Biochemist: The target is the Hypervirulence associated protein TUDOR domain-containing protein from Enterobacterales.

Target sequence: MTFKLGDEVSWISSASGITKKKIGNVVDVIAPGVSVHKSKFKDDLDASTIPRKEESYVVCVGPRPGSRAKPKYYWPRVSALSLHKDK

Starting binder: MREEMEDYIDWLDNVLQNQEELSEKTIKRIERIIEKYKRHFGGKLGKEFEEREREFDEGVKNGDFEKLKDAIDKLFGRILRMLKEEEAKQ

In silico complex, binder last:
């Protein structure tokens, strides 16, 4: 499944036994074989940089309402992404 | 301290999605976090934690990033559980 700039997407990720659903907007599209360091958002990602063999996406997740935290930027595996449906 | 560890786990969640190979900078930060909580808990972390530390060290030595990620995940999880237990006794 492919996405475009501005799409609202969701996925589930886990670290250390904590599983969270993430919801964000696609802010960059990374062509197959292209380093994510070519992205406008490279400094926001702190990504190390083996290119992926498929088209991939940088996703921006805003902070929780009422938080002063900065938005977080992710480079999720495409297989985990879905268009977010309001529920 | 528990809130701080939850922030580290949020950071780890981001790193695991953004870094195919963990950078040297990332590995060093993780080492510092682990050492901080080792000083706090000492031997209370237990032998399973020590085994995950050995797996971490082997992963770094061999460049085995899947092994590294798995070990880190379990080390941080153990630390968080210990912090939650400590907080519950207060």
């Amino acid at each position: 499944m492919t996405f475009k700039l501005g799409d609202e997407v969701s996925w589930i990720s886990s670290a250390s036994g904590i599983t969270k659903k993430k919801i964000g907007n696609v802010v960059d599209v990374i062509a197959p074989g292209v380093s994510v360091h070519k992205s406008k958002f490279k400094d926001d990602l702190d990504a190390s940089t083996i290119p992926r063999k498929e088209e991939s996406y940088v996703v921006c997740v805003g902070p929780r309402p009422g938080s002063r935290a900065k938005p977080k930027y992710y480079w999720p595996r495409v297989s985990a992404l879905s268009l977010h449906k309001d529920k | 301290m528990r809130e701080e560890m939850e922030d580290y786990i949020d950071w780890l969640d981001n790193v695991l999605q953004n870094q195919e190979e963990l950078s040297e900078k990332t590995i060093k930060r993780i080492e510092r976090i682990i050492e901080k909580y080792k000083r706090h808990f000492g031997g209370k972390l237990g032998k399973e934690f020590e085994e995950r530390e050995r797996e971490f060290d082997e992963g770094v030595k061999n460049g085995d990033f899947e092994k590294l990620k798995d070990a880190i995940d379990k080390l941080f999880g153990r630390i968080l559980r210990m912090l939650k237990e400590e907080e519950a006794k207060q």

Structural biologist: Every structure and binding change we discuss is a computer prediction, not a measurement.

Biochemist: The first mutant has Q19E and L80R. The binder's loop residue Q19 hydrogen-bonds to the backbone of target D46 and rests on A47, while its L80 lies against target I18. Is predicted binding up, down or flat?

Structural biologist: Down, with no reliable placement on the target. Glutamate near D46 could be repelled, and arginine may suit the hydrophobic I18 poorly, but either could be responsible. The starting design remains the running best.

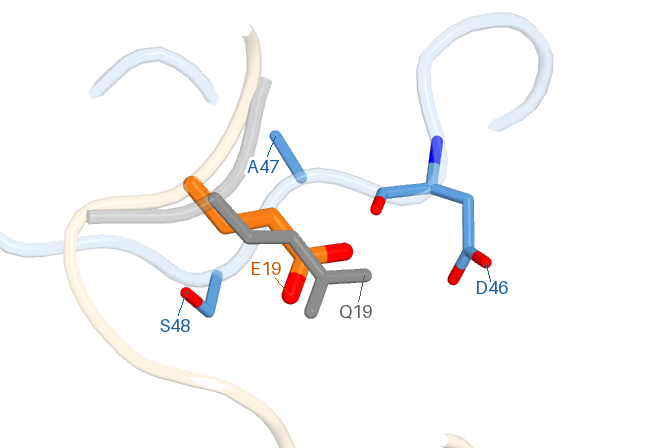
Q19E, laid onto the earlier design's pose near target D46, A47 and S48, with the old side chain gray, the new one orange and target residues blue. Only one of the repeated predictions is pictured each time, with dashes for its possible hydrogen bonds; the text goes by what most predictions agree on, which may be fewer bonds.

Biochemist: In the binder's first helix, L12 sits against target A15, which L16 only grazes. True or false: L12V with L16A weakens predicted binding.

Structural biologist: True, and the docking becomes uncertain. Both side chains shrink, perhaps leaving A15 less well covered. Both leucines stay.

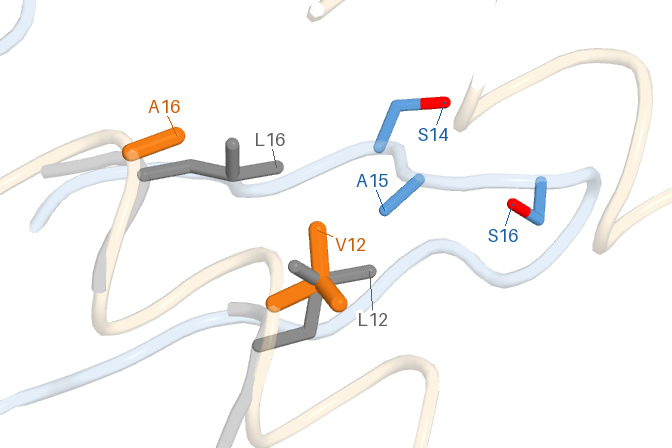
L12V and L16A near target S14, A15 and S16.

Biochemist: Now L16F and E20I. Besides that light contact from L16, the binder's loop residue E20 lies against target I50 and forms salt bridges with R52 and R77. Should I expect a boost?

Structural biologist: No, expect a decline, with no dependable pose. Isoleucine cannot pair with the arginines, a plausible cost, though the bulkier phenylalanine may contribute. Neither is kept.

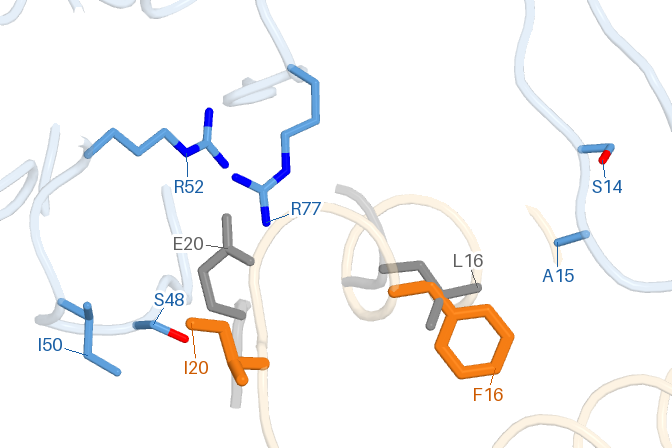
L16F and E20I near target A15, I50, R52 and R77.

Biochemist: T26, in the binder's second helix, just brushes target D46. What is your verdict on T26A: help, hindrance or neither?

Structural biologist: A predicted hindrance, leaving the binder's position unclear. So faint a contact doesn't explain that. Threonine stays.

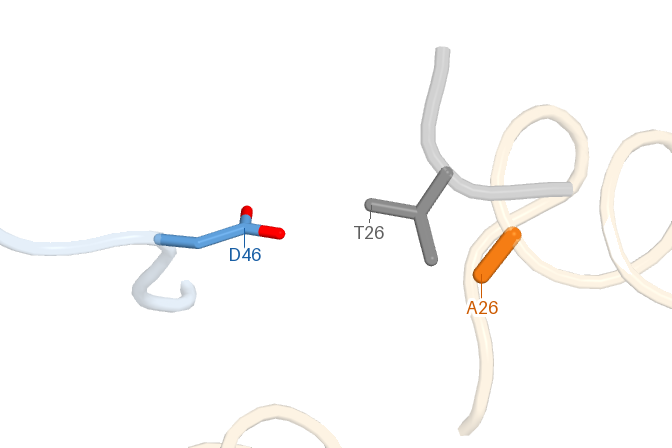
T26A near target D46.

Biochemist: G77, in the binder's fourth helix, hardly reaches target S16. After G77A, is modelled binding up, down or flat?

Structural biologist: Up. Alanine now nestles against S16. Its methyl group probably fills a small gap, and alanine also favors a helix more than glycine does. This mutant becomes the running best.

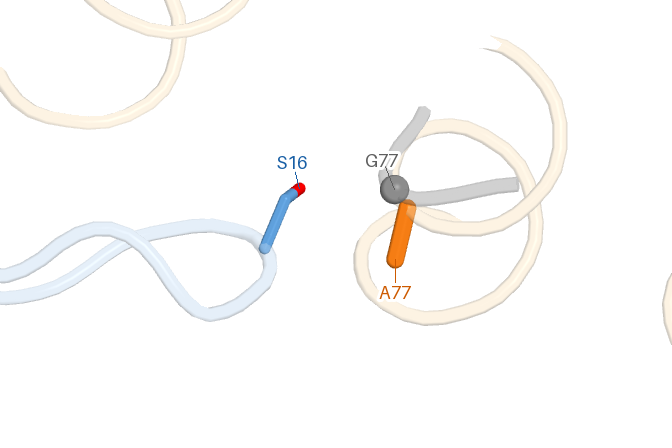
G77A beside target S16.

Biochemist: Binder E20 now has a backbone hydrogen bond to target S48 alongside its contacts with I50, R52 and R77. True or false: E20V makes a weaker binder in the predictions.

Structural biologist: True, and no convincing complex emerges, so we keep glutamate. This substitution comes alone, suggesting that a hydrophobic partner for I50 cannot replace the charge facing the arginines.

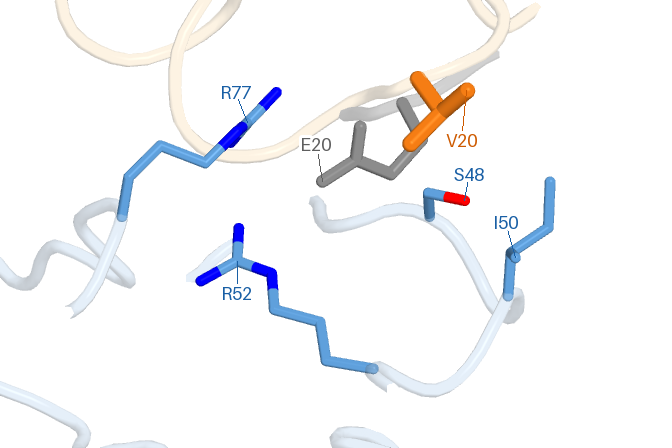
E20V near target S48, I50, R52 and R77.

Biochemist: Take L12I with V60I. Binder L12 touches target A15, while V60, in the third helix, has no consistent target contact. Should I expect stronger binding?

Structural biologist: No, expect a steep decline and an unresolved pose. Isoleucine branches closer to the backbone than leucine and may fit A15 or the helix less well, although V60I could also matter. The running best stands.

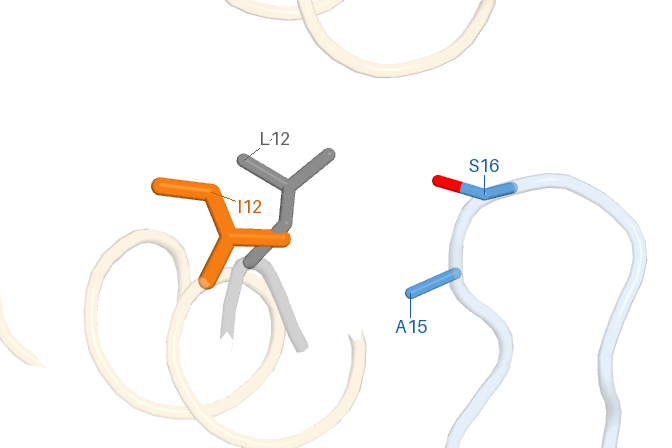
L12I near target A15 and S16.

Biochemist: And L12I with A77G, changing the binder residues that meet target A15 and S16 respectively? Help, hindrance or neither?

Structural biologist: A large predicted hindrance, again without trustworthy docking, so both are dropped. Glycine removes the methyl group that helped earlier. Every mutant replacing L12 has also lost ground, though always with a second substitution.

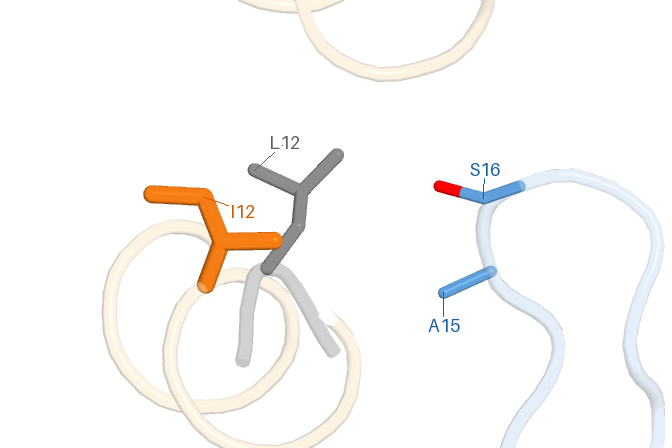
L12I beside target A15 and S16.

Biochemist: Next, E20L and D73Y. Binder E20 pairs with the target's arginines, and D73, in the fourth helix, hydrogen-bonds to the side chain and backbone of target S16. Is computed binding up, down or flat?

Structural biologist: Far down, with no clear binding mode. Leucine removes the charge at 20, and tyrosine may be too large for the close hydrogen bonding around S16. Their effects can't be separated, and neither goes forward.

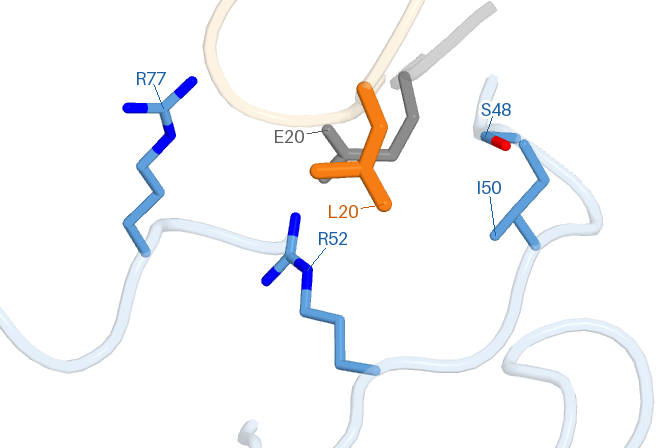
E20L near target S48, I50, R52 and R77.

Biochemist: E20D with G43E changes that same arginine partner and a binder loop glycine with no regular target contact. True or false: predicted binding weakens.

Structural biologist: False, it strengthens, and both enter the running best. D20 keeps the backbone bond to target S48 and the salt bridge to R52, though the I50 and R77 contacts drop out here. E43 makes no lasting contact. A shorter acid may fit better, but the gain belongs to the pair.

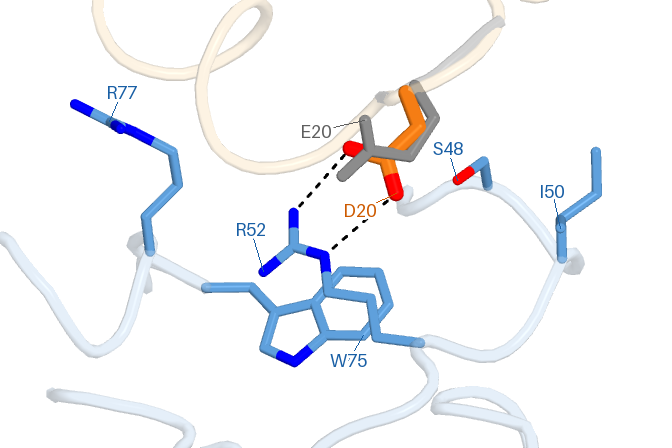
E20D near target S48, I50, R52, W75 and R77.

Biochemist: The binder's neighboring loop residue, E21, leans on target I50. Should I expect E21R to boost binding?

Structural biologist: No, expect a sharp decline. Arginine still meets I50, and binder L16 and Q17 even gain backbone hydrogen bonds to target R77, so the contacts don't explain it. Positive charge may be unwelcome in a loop facing R52 and R77. Glutamate stays.

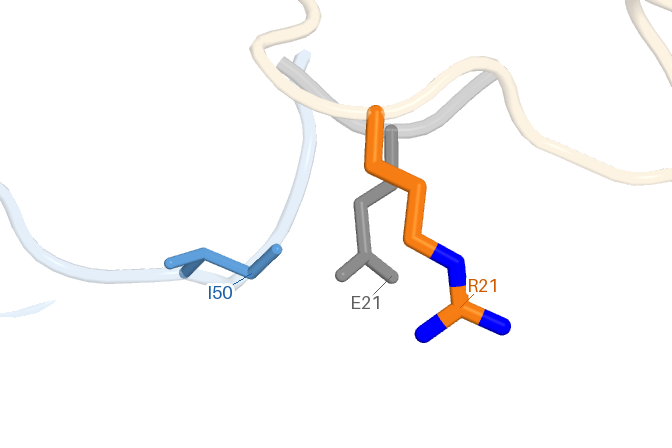
E21R beside target I50.

Biochemist: What is your verdict on T26D with A77G? Binder T26 skims target D46, and A77 rests against target S16.

Structural biologist: A major hindrance in the predictions, with the pose in doubt. Aspartate may repel D46, while glycine again gives up the methyl group facing S16. Both are discarded.

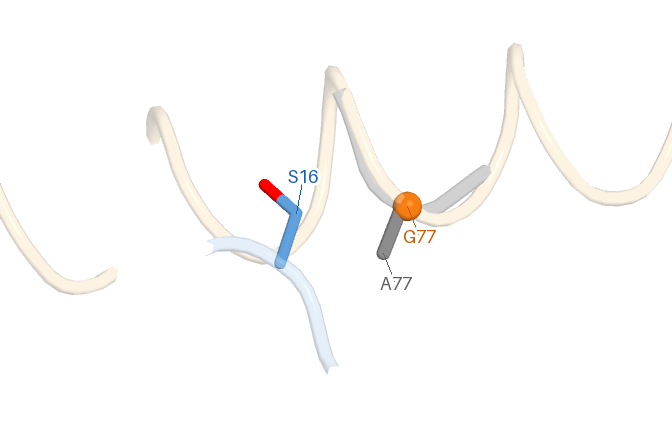
A77G, laid onto the earlier design's pose, near target S16.

Biochemist: Now M5I with E21R. The binder's M5, in the first helix, has no persistent target contact, and E21 touches target I50. Is predicted binding up, down or flat?

Structural biologist: Far down, so the running best holds. R21 still reaches I50 and I5 stays off the interface, but binder L12 loses target A15, and D73 loses a backbone bond to target S16. E21R does badly alone, so M5I need not be to blame.

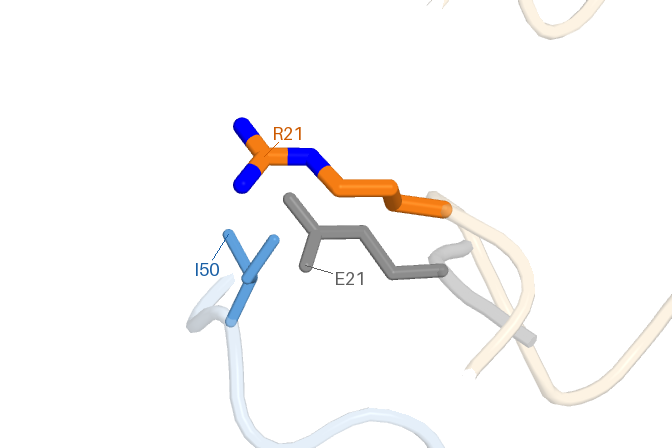
E21R near target I50.

Biochemist: E21R with L75M changes the same I50 contact and a fourth-helix binder residue that doesn't engage the target. True or false: modelled binding weakens.

Structural biologist: True, and greatly. R21 only brushes target S48 and I50, M75 adds no contact, and binder N18 loses its contact with target Y74. Arginine at 21 is again the likely culprit, and neither substitution is kept.

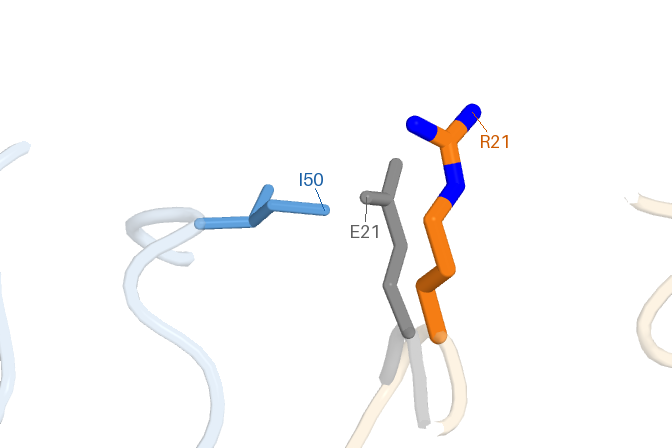
E21R next to target I50.

Biochemist: D70N and K89N both lie in the binder's fourth helix, where neither original residue holds a target contact. Should I expect a boost?

Structural biologist: No, expect essentially no change. Neither asparagine engages the target, and removing opposite charges preserves the net charge, which may explain it. The running best is unchanged.

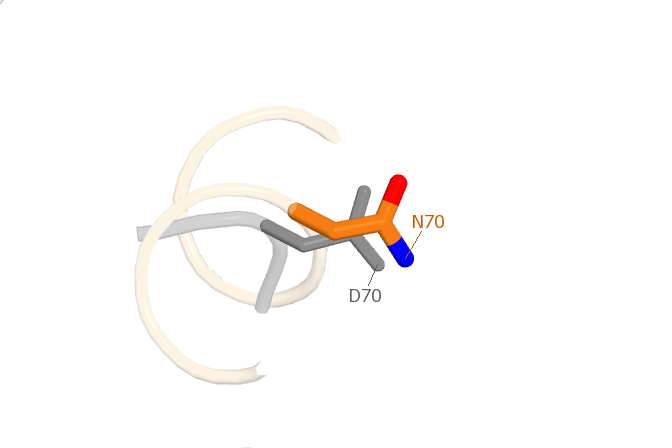
D70N, with no target residue close enough to draw.

Biochemist: What about I30V with D70N? Binder I30, in the second helix, is also away from the interface. Help, hindrance or neither?

Structural biologist: A predicted help, and both join the running best. Neither new residue contacts the target consistently, so the interface offers no explanation. Valine might adjust how the helices fit together, but neither substitution appears alone.

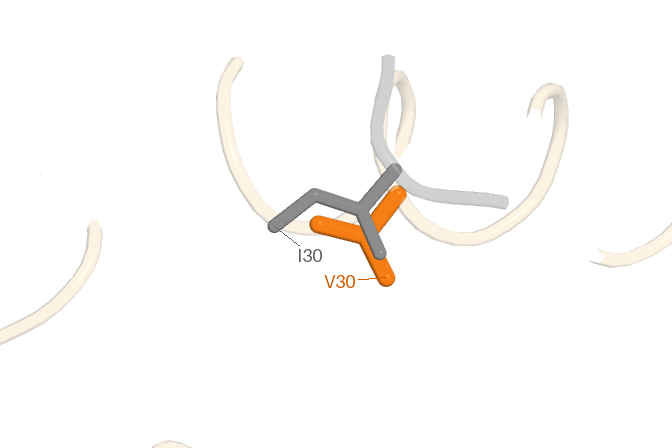
I30V, with no target residue near enough to show.

Biochemist: Consider M5L with D20E. Binder M5 is off the interface. In the running best, D20 bonds to target S48 through its backbone and pairs with both R52 and R77. Is computed binding up, down or flat?

Structural biologist: Far down, so neither stays. Glutamate retains only the R52 salt bridge, binder Q19 loses a hydrogen bond to target D46, and L5 adds no contact. That fits the shorter acid seating this loop better, although M5L may share the blame.

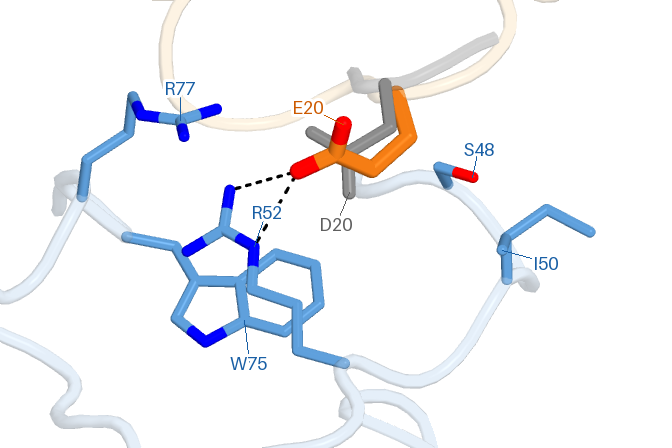
D20E near target S48, I50, R52, W75 and R77.

Biochemist: D13, in the binder's first helix, hydrogen-bonds to target S13 and forms a salt bridge with K22. True or false: D13N weakens predicted binding.

Structural biologist: True, by a wide margin. Asparagine hydrogen-bonds to both and touches target A15, but the salt bridge is gone, and binder Q17 loses its bond to S13. Since the two side chains are nearly the same shape, the charge probably matters. Aspartate stays.

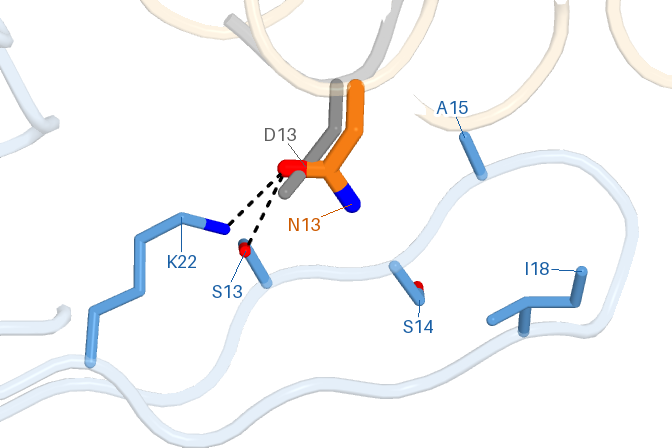
D13N near target S13, S14, A15, I18 and K22.

Biochemist: Which design is best overall?

Structural biologist: The one carrying G77A, E20D, G43E, I30V and D70N. Its predicted binding is far better than the starting design's, and its interface is modelled with confidence.

Final binder: MREEMEDYIDWLDNVLQNQDELSEKTIKRVERIIEKYKRHFGEKLGKEFEEREREFDEGVKNGDFEKLKNAIDKLFARILRMLKEEEAKQ

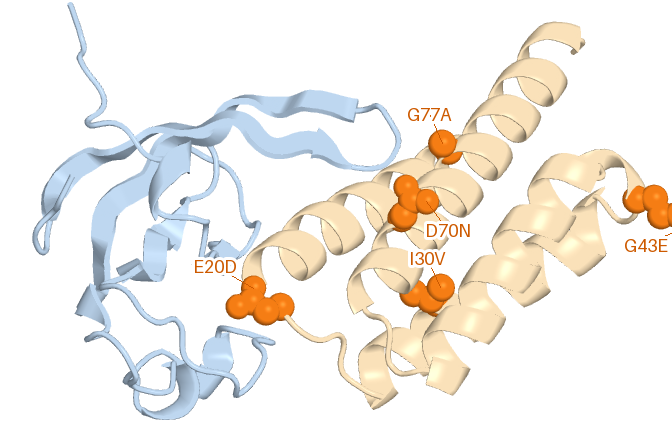
The whole final complex, with the target pale blue, the binder pale orange and side chains that differ from the start as orange spheres.

Biochemist: So what does this target want from a binder?

Structural biologist: The predictions favor acids facing its basic residues: binder D13 at target K22, and position 20, apparently best as aspartate, at R52 and R77. Binder D10 also pairs with target K20, though it was never varied.

The binder's N14, Q17 and N18, likewise untested, supply hydrogen bonds around target W11, S13, Y73 and W75, and Q19 bonds to target D46. Around target A15, S16 and I18, the favored design places hydrophobic I9, L12 and L80, hydrogen-bonding D73, and alanine rather than glycine at 77.

On the binder, the predictions argue against neutralizing D13, a hydrophobic residue at 20, arginine at 21 and alanine at 26. Replacing L12, L16, Q19, D73 or L80 also looks risky, though that evidence comes only from paired substitutions.